Student: The target is a D-alanyl-D-alanine dipeptidase from the Terrabacteria group, possibly a single domain of it: MILLSDKRIQEVKCIDNKERILSLRNKHEKILIDETRNQISSKSDLFCYARESVINKLIKATDYLPYGYKFLIKEAYRPLSRQKKSFEEAFEEYKKQYPMKNDNEIYDLTCQYVAPVKVAGHPTGGAIDITLLKDGIEVNMGTEFNDIPIEPENLTYLYSTYISNKVKENRKILISCMENVGFENYPTEWWHWSYGDCYFAFLNNRDAFYGPVAENEI

The starting binder is a nanobody: EVQLVESGGGLVQPGGSLTLSCAASGFTVSKYWSAWYRQAPGKKRELVAGIRKNGRLYYMDSVKGRFTISRDNAKNSVYLQMNSLRAEDTAVYYCATLYSLGGGGGGRIPIWLWGQGTLVTVSS

A model of the two together, with the target as the first chain:
């Protein structure tokens, strides 16, 4: 399992290709936006924006949905300033709690919960947090969106062995949709799928082509 | 200041019972994952029982049917009822909560809160 704390991901070269970032709203009848914004901390109206290729891939992914299913987008673009602030607050809080740990140890701890700005997917427009609806009702994925993994169950892990067979079937629907169109999952978060960011690039042995984008450039 | 304080540990004979208590202060315990962990000498700390915000329970296999975790929201407290105690249950027991702070820019910052521990000794 390769995590965002892996230093090799931070070494991935990124040359942003400047692909435009557009709203996911009204792109397809099977792609809905969770306008409640429950459990996201973004205050940006751009929370449902993504790179054009990501949107086009998601539209193609609807071809793999079973009858009565739709995508529900929880969060896509997250402002770089929000990501930076979240990382810095977590880092400083953990530094206070573990005064005997050096900065590298605090950095590794922080990365377990908050992606550092350099490699975070959501500020690039390349990542989406996504779940499923069946007949208008959110599908049981075994945890709420943005839940925290707790050992030994780690129920947010896409392939946790502690999830029920029904939850496993439900996750397989999402996996099939997203993998068939070329997204990569972040393995500790069943909802997080990306394209073109540093994590995607590392797994595909290439340079990243989506870099972070400031909110005022969208 | 946020705190967890355990009580109820002690010496007990095999087959006996104890109730551990964990009083939370400075936050509402029912909003978070709460759990009992234990650590025997020379061993890693291990999760014994947990209770989620929504009331879902977890038990390690070796304590299922013997231990019961519960939460009293009015007293802001978490309990571990331990029955049919065995020598291998001897450990320091810790109350823990995955408490979170509101973060800027993307999410909550999860913080582990730990009590100081209470010793349970099961010995004939």

How does it sit?

Tutor: Every structure here is modeled, and every binding outcome is predicted from those models rather than measured. Numbering runs sequentially along each chain, not by an antibody scheme.

In the binder's CDR1, W33 rests on target I150. CDR2 meets the same target loop at P152, E153 and L155. CDR3 reaches from target I148 and I150 to a helical surface including E89, A90, E93, Y94 and Q97. Each step is compared with the incumbent, the best design so far.

Student: What do L98->P and I111->R do in CDR3?

Tutor: They are expected to hurt. Binder L98 lies against target I148 and I150, and I111 against target E93, Y94 and Q97, but the variant cannot be placed reliably. Proline may distort the backbone, or arginine may suit its site poorly; neither is isolated.

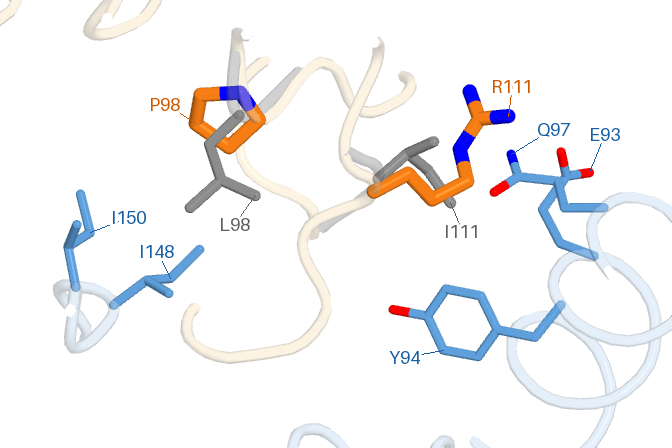
L98->P and I111->R on the earlier pose, with old side chains gray, new ones orange, and target E93, Y94, Q97, I148 and I150 blue. Throughout, dashed lines are the polar contacts of just the one model drawn; the text counts only contacts that most of the models share.

Student: And Y58->N in CDR2?

Tutor: It ranks lower. The tyrosine covers target P152 and E153, whereas asparagine leaves the pose uncertain. Aromatic rings often stack well on proline, and a small amide probably cannot replace that surface.

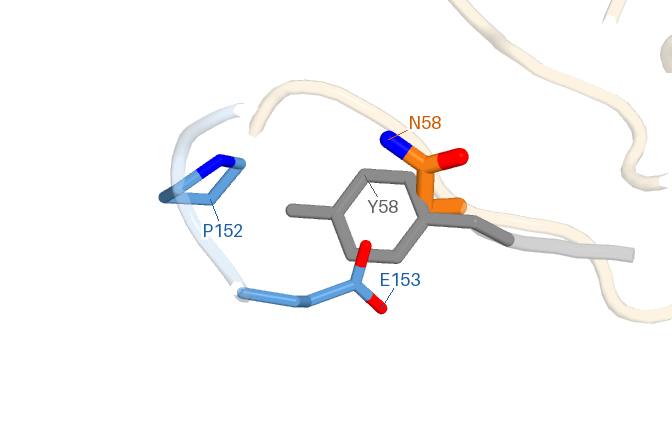
Y58->N beside target P152 and E153.

Student: What about G106->Y with I109->R in CDR3?

Tutor: The pair is predicted to be damaging. The glycine backbone hydrogen-bonds to target S41, and the isoleucine leans on target E89 and A90. No dependable arrangement emerges afterward, and either change could be responsible.

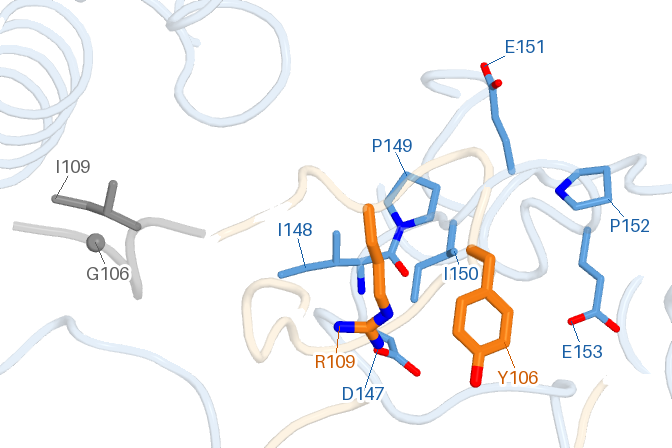
G106->Y and I109->R on the earlier pose, with target D147 through E153.

Student: How does W33->L fare in CDR1?

Tutor: It is expected to hurt. Tryptophan's contact with target I150 gives way to an uncertain placement. Leucine is also hydrophobic, so size or flatness may matter here.

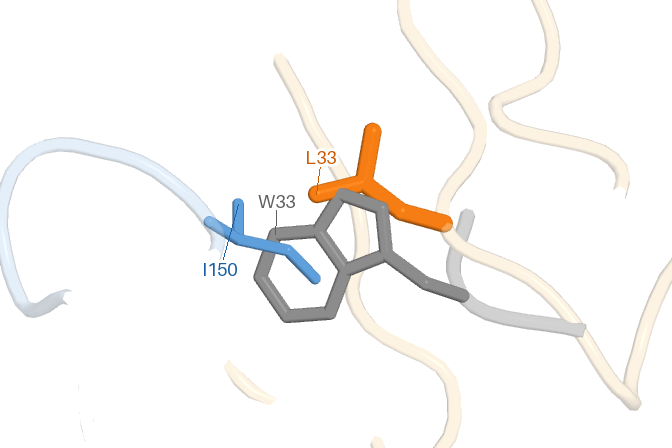
W33->L beside target I150.

Student: And W33->Y?

Tutor: It ranks far higher and becomes the incumbent. Tyrosine rests on target I150 just as tryptophan does. The smaller ring may fit more easily, but the contacts do not explain so large a gain.

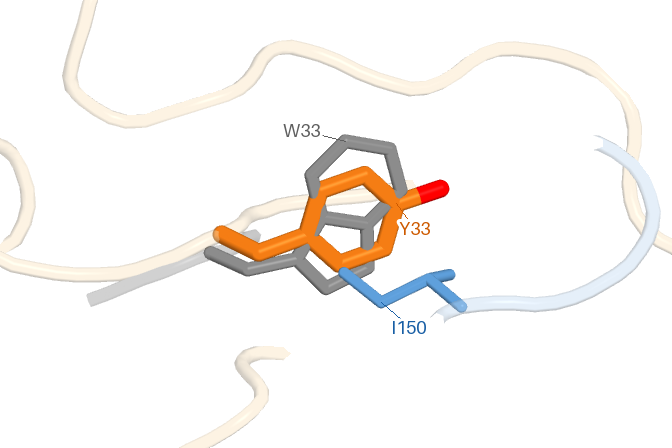
W33->Y beside target I150.

Student: What happens with I111->P in CDR3?

Tutor: That is predicted to be severely damaging. In the incumbent, the isoleucine lies along target E93 and Q97; the variant has no trustworthy pose. Proline offers less reach and restricts the backbone, either of which could unsettle the loop.

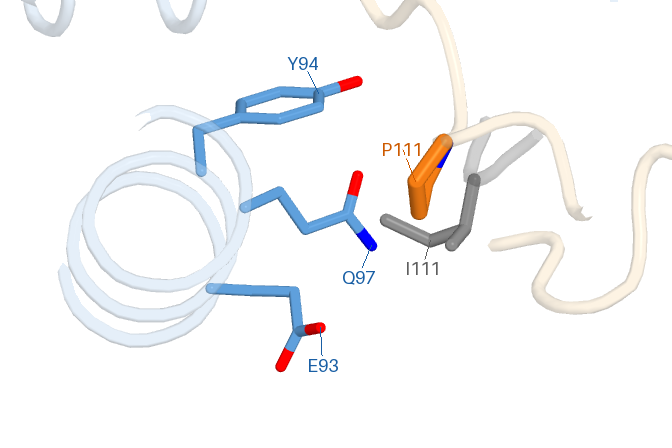
I111->P on the earlier pose, with target E93, Y94 and Q97.

Student: And G106->W?

Tutor: It is predicted to be tolerated, ranking about level, so the incumbent stays. The glycine now only grazes target R78, Y113, V114 and N146, and tryptophan merely brushes target Q39, S41 and S86. There seems to be room for bulk, but little for it to grip.

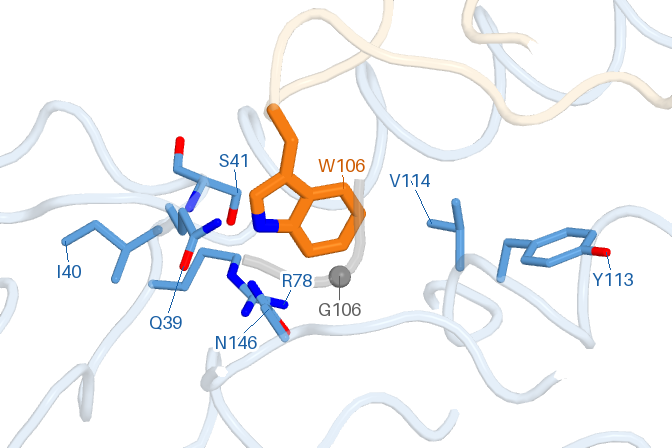
G106->W with the old binder on the new pose, amid target Q39, S41, R78, Y113, V114 and N146.

Student: What does P110->R do in the same loop?

Tutor: It ranks lower. The proline nestles against target Y113 and I148 while its backbone hydrogen-bonds to target Y94. Arginine keeps only I148, and the binder shifts. Binder Y37 and L47 gain contact with target E151, and binder L101 with target E89. However, binder R52 and R56 leave target L155, and R56 loses its salt bridge to target E153. Proline's shape may therefore help seat the whole binder.

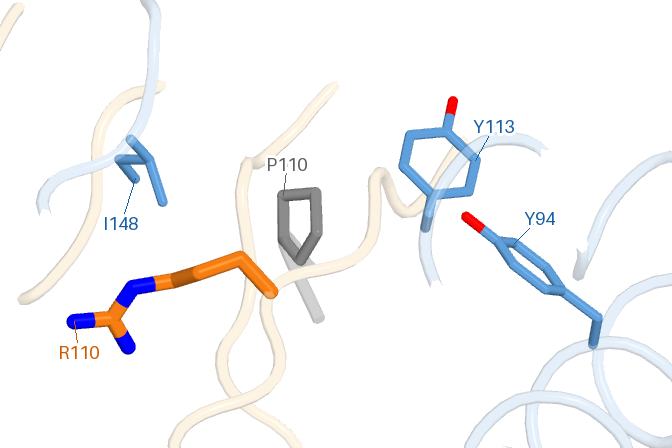
P110->R with target Y94, Y113 and I148.

Student: How about K53->R and R56->K in CDR2?

Tutor: Together they are expected to hurt badly. Binder K53 only skims target E144, but R56 forms a salt bridge with target E153, lies against L155 and hydrogen-bonds to the backbone of Y162. The variant's placement is unreliable. Both changes preserve charge, so geometry probably matters, perhaps arginine's broad hydrogen-bonding tip at 56, though the pair cannot be separated.

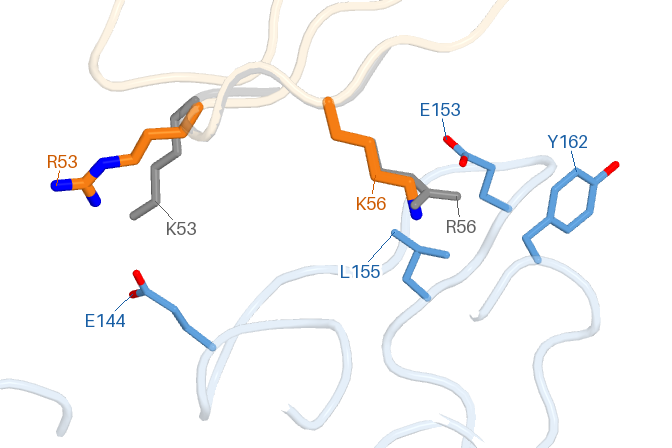
K53->R and R56->K on the earlier pose, with target E144, E153, L155 and Y162.

Student: And Y33->V?

Tutor: It ranks far lower. The ring against target I150 is gone, and no convincing pose remains. Alongside leucine's result, this suggests the position needs an aromatic face.

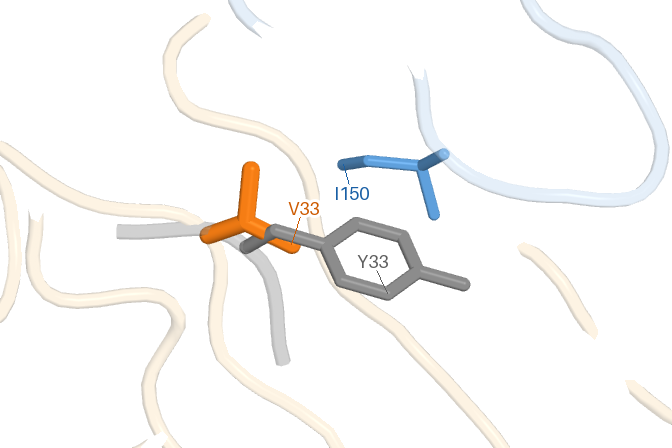
Y33->V beside target I150.

Student: What comes of R56->L with I111->M?

Tutor: This step is predicted to be damaging. Leucine loses the bonds to target E153 and Y162 and scarcely reaches L155. Binder R52 also switches its salt bridge from target E153 to D147. Methionine retains isoleucine's contacts with target E93 and Q97, which points toward position 56 without proving it.

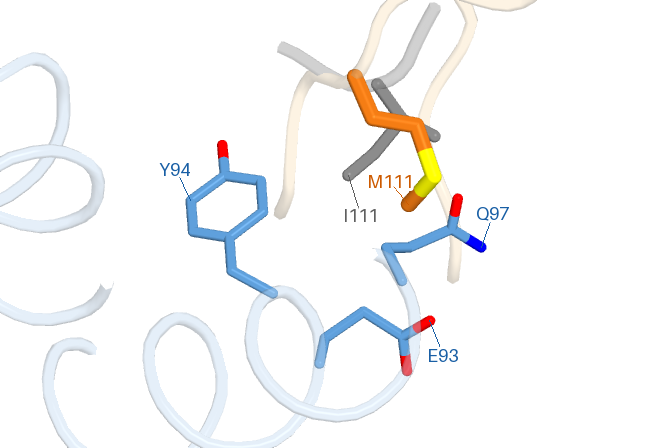
I111->M with target E93, Y94 and Q97.

Student: And R52->Y in CDR2?

Tutor: It is predicted to be strongly advantageous and joins Y33 in the incumbent. Arginine lies across target I150 and L155 and pairs with the charge of E153. Tyrosine keeps the hydrophobic contacts, while both pressing against E153 and hydrogen-bonding to it. Elsewhere, binder K53 gains a salt bridge to target D147, and binder I109 reaches target E93. A ring with a polar tip plausibly suits this mixed hydrophobic and acidic patch.

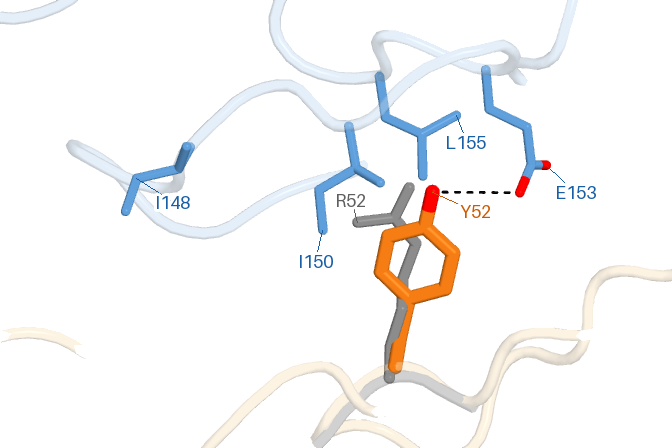
R52->Y with target I148, I150, E153 and L155.

Student: What about I109->T and P110->S in CDR3?

Tutor: They rank far lower. Isoleucine spans target E89, A90, E93 and Y94, whereas threonine just brushes S86 and E89. Serine keeps target I148 but loses proline's contacts with Y94 and Y113, and the binder moves. Small polar side chains probably fill this surface poorly, though their separate effects are unknown.

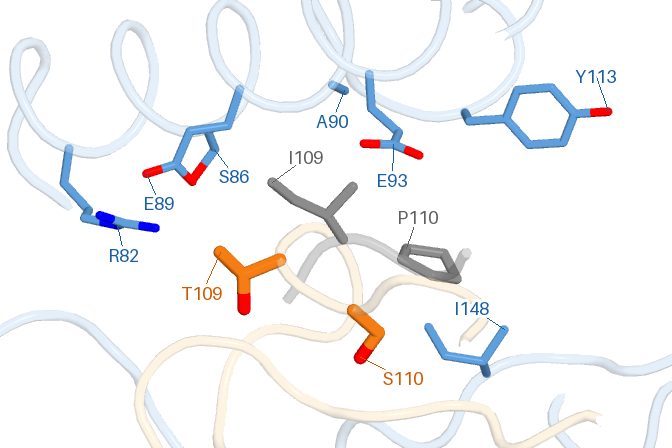
I109->T and P110->S with target S86, E89, A90, E93, Y113 and I148.

Student: And S100->L with G102->E, also in CDR3?

Tutor: The pair is expected to help, and both enter the incumbent. Neither original residue touches the target consistently; leucine only grazes target I148, and glutamate finds no lasting partner. The backbones of binder G104 and G105 gain hydrogen bonds to target E89, while binder K53 loses a salt bridge to target E144. The benefit may come indirectly from loop shape, with neither change earning the credit alone.

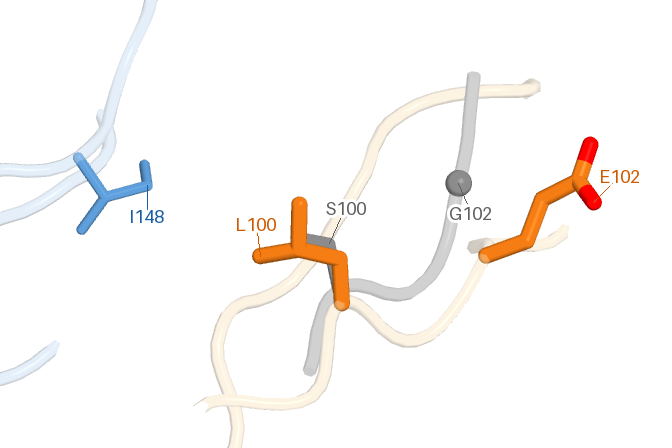
S100->L and G102->E with target I148.

Student: How does nearby G107->D fare?

Tutor: It ranks about the same, leaving the incumbent in place. Glycine hardly meets target S41. Aspartate hydrogen-bonds to target S41 and S86, rests against S86 and forms a salt bridge with R82. The cost of stripping water from its charge may offset those bonds.

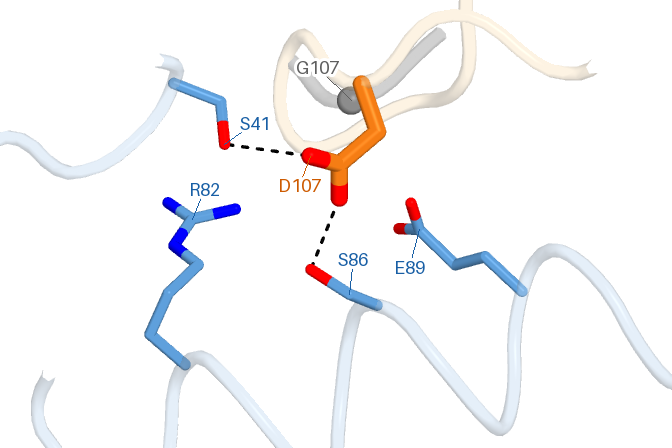
G107->D with target S41, R82, S86 and E89.

Student: And Y33->W in this background?

Tutor: It is predicted to be tolerated, with no clear difference, so Y33 stays. Either ring covers target I150, and binder K53 regains its salt bridge to target E144. Tyrosine's earlier advantage apparently depends on the surrounding residues.

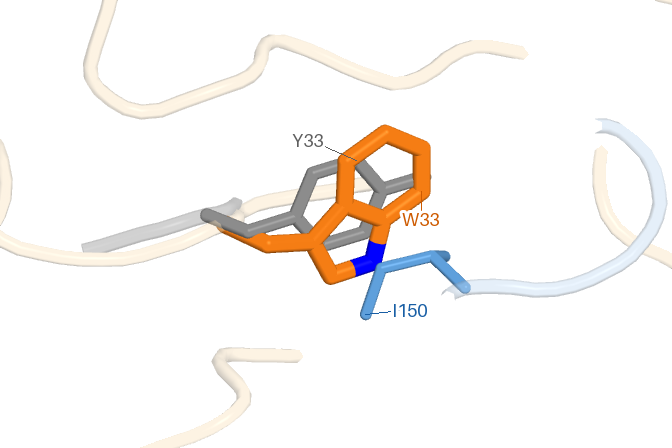
Y33->W beside target I150.

Student: Which design leads overall?

Tutor: The one carrying W33->Y, R52->Y, S100->L and G102->E ranks far above the start, with a confidently modeled interface: EVQLVESGGGLVQPGGSLTLSCAASGFTVSKYYSAWYRQAPGKKRELVAGIYKNGRLYYMDSVKGRFTISRDNAKNSVYLQMNSLRAEDTAVYYCATLYLLEGGGGGRIPIWLWGQGTLVTVSS

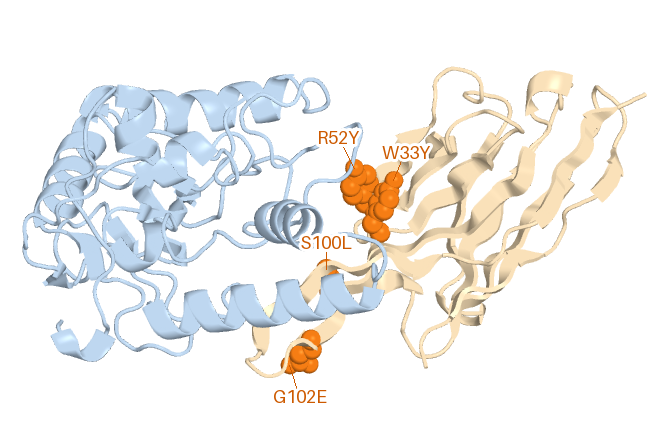
The final complex, with the target pale blue, the binder pale orange and side chains differing from the start as orange spheres.

Student: What does this target want from a binder?

Tutor: Against the target loop from I148 to L155, the predictions favor binder aromatics: tyrosine or, depending on context, tryptophan at 33, and tyrosines at 52 and 58. They also support keeping binder R56 for target E153 and hydrophobic L98 for target I148 and I150, although that evidence comes from paired changes.

Against the helical surface, they favor the binder's nonpolar I109, P110 and I111, with L100 and E102 together earlier in CDR3. Tryptophan at 106 or aspartate at 107 brings no predicted gain.

They disfavor leucine or valine at 33, asparagine at 58, arginine at 110, proline at 111, and small polar residues at 109 and 110 together. Although the site is acidic, fitting its shape appears to matter more than adding positive charge.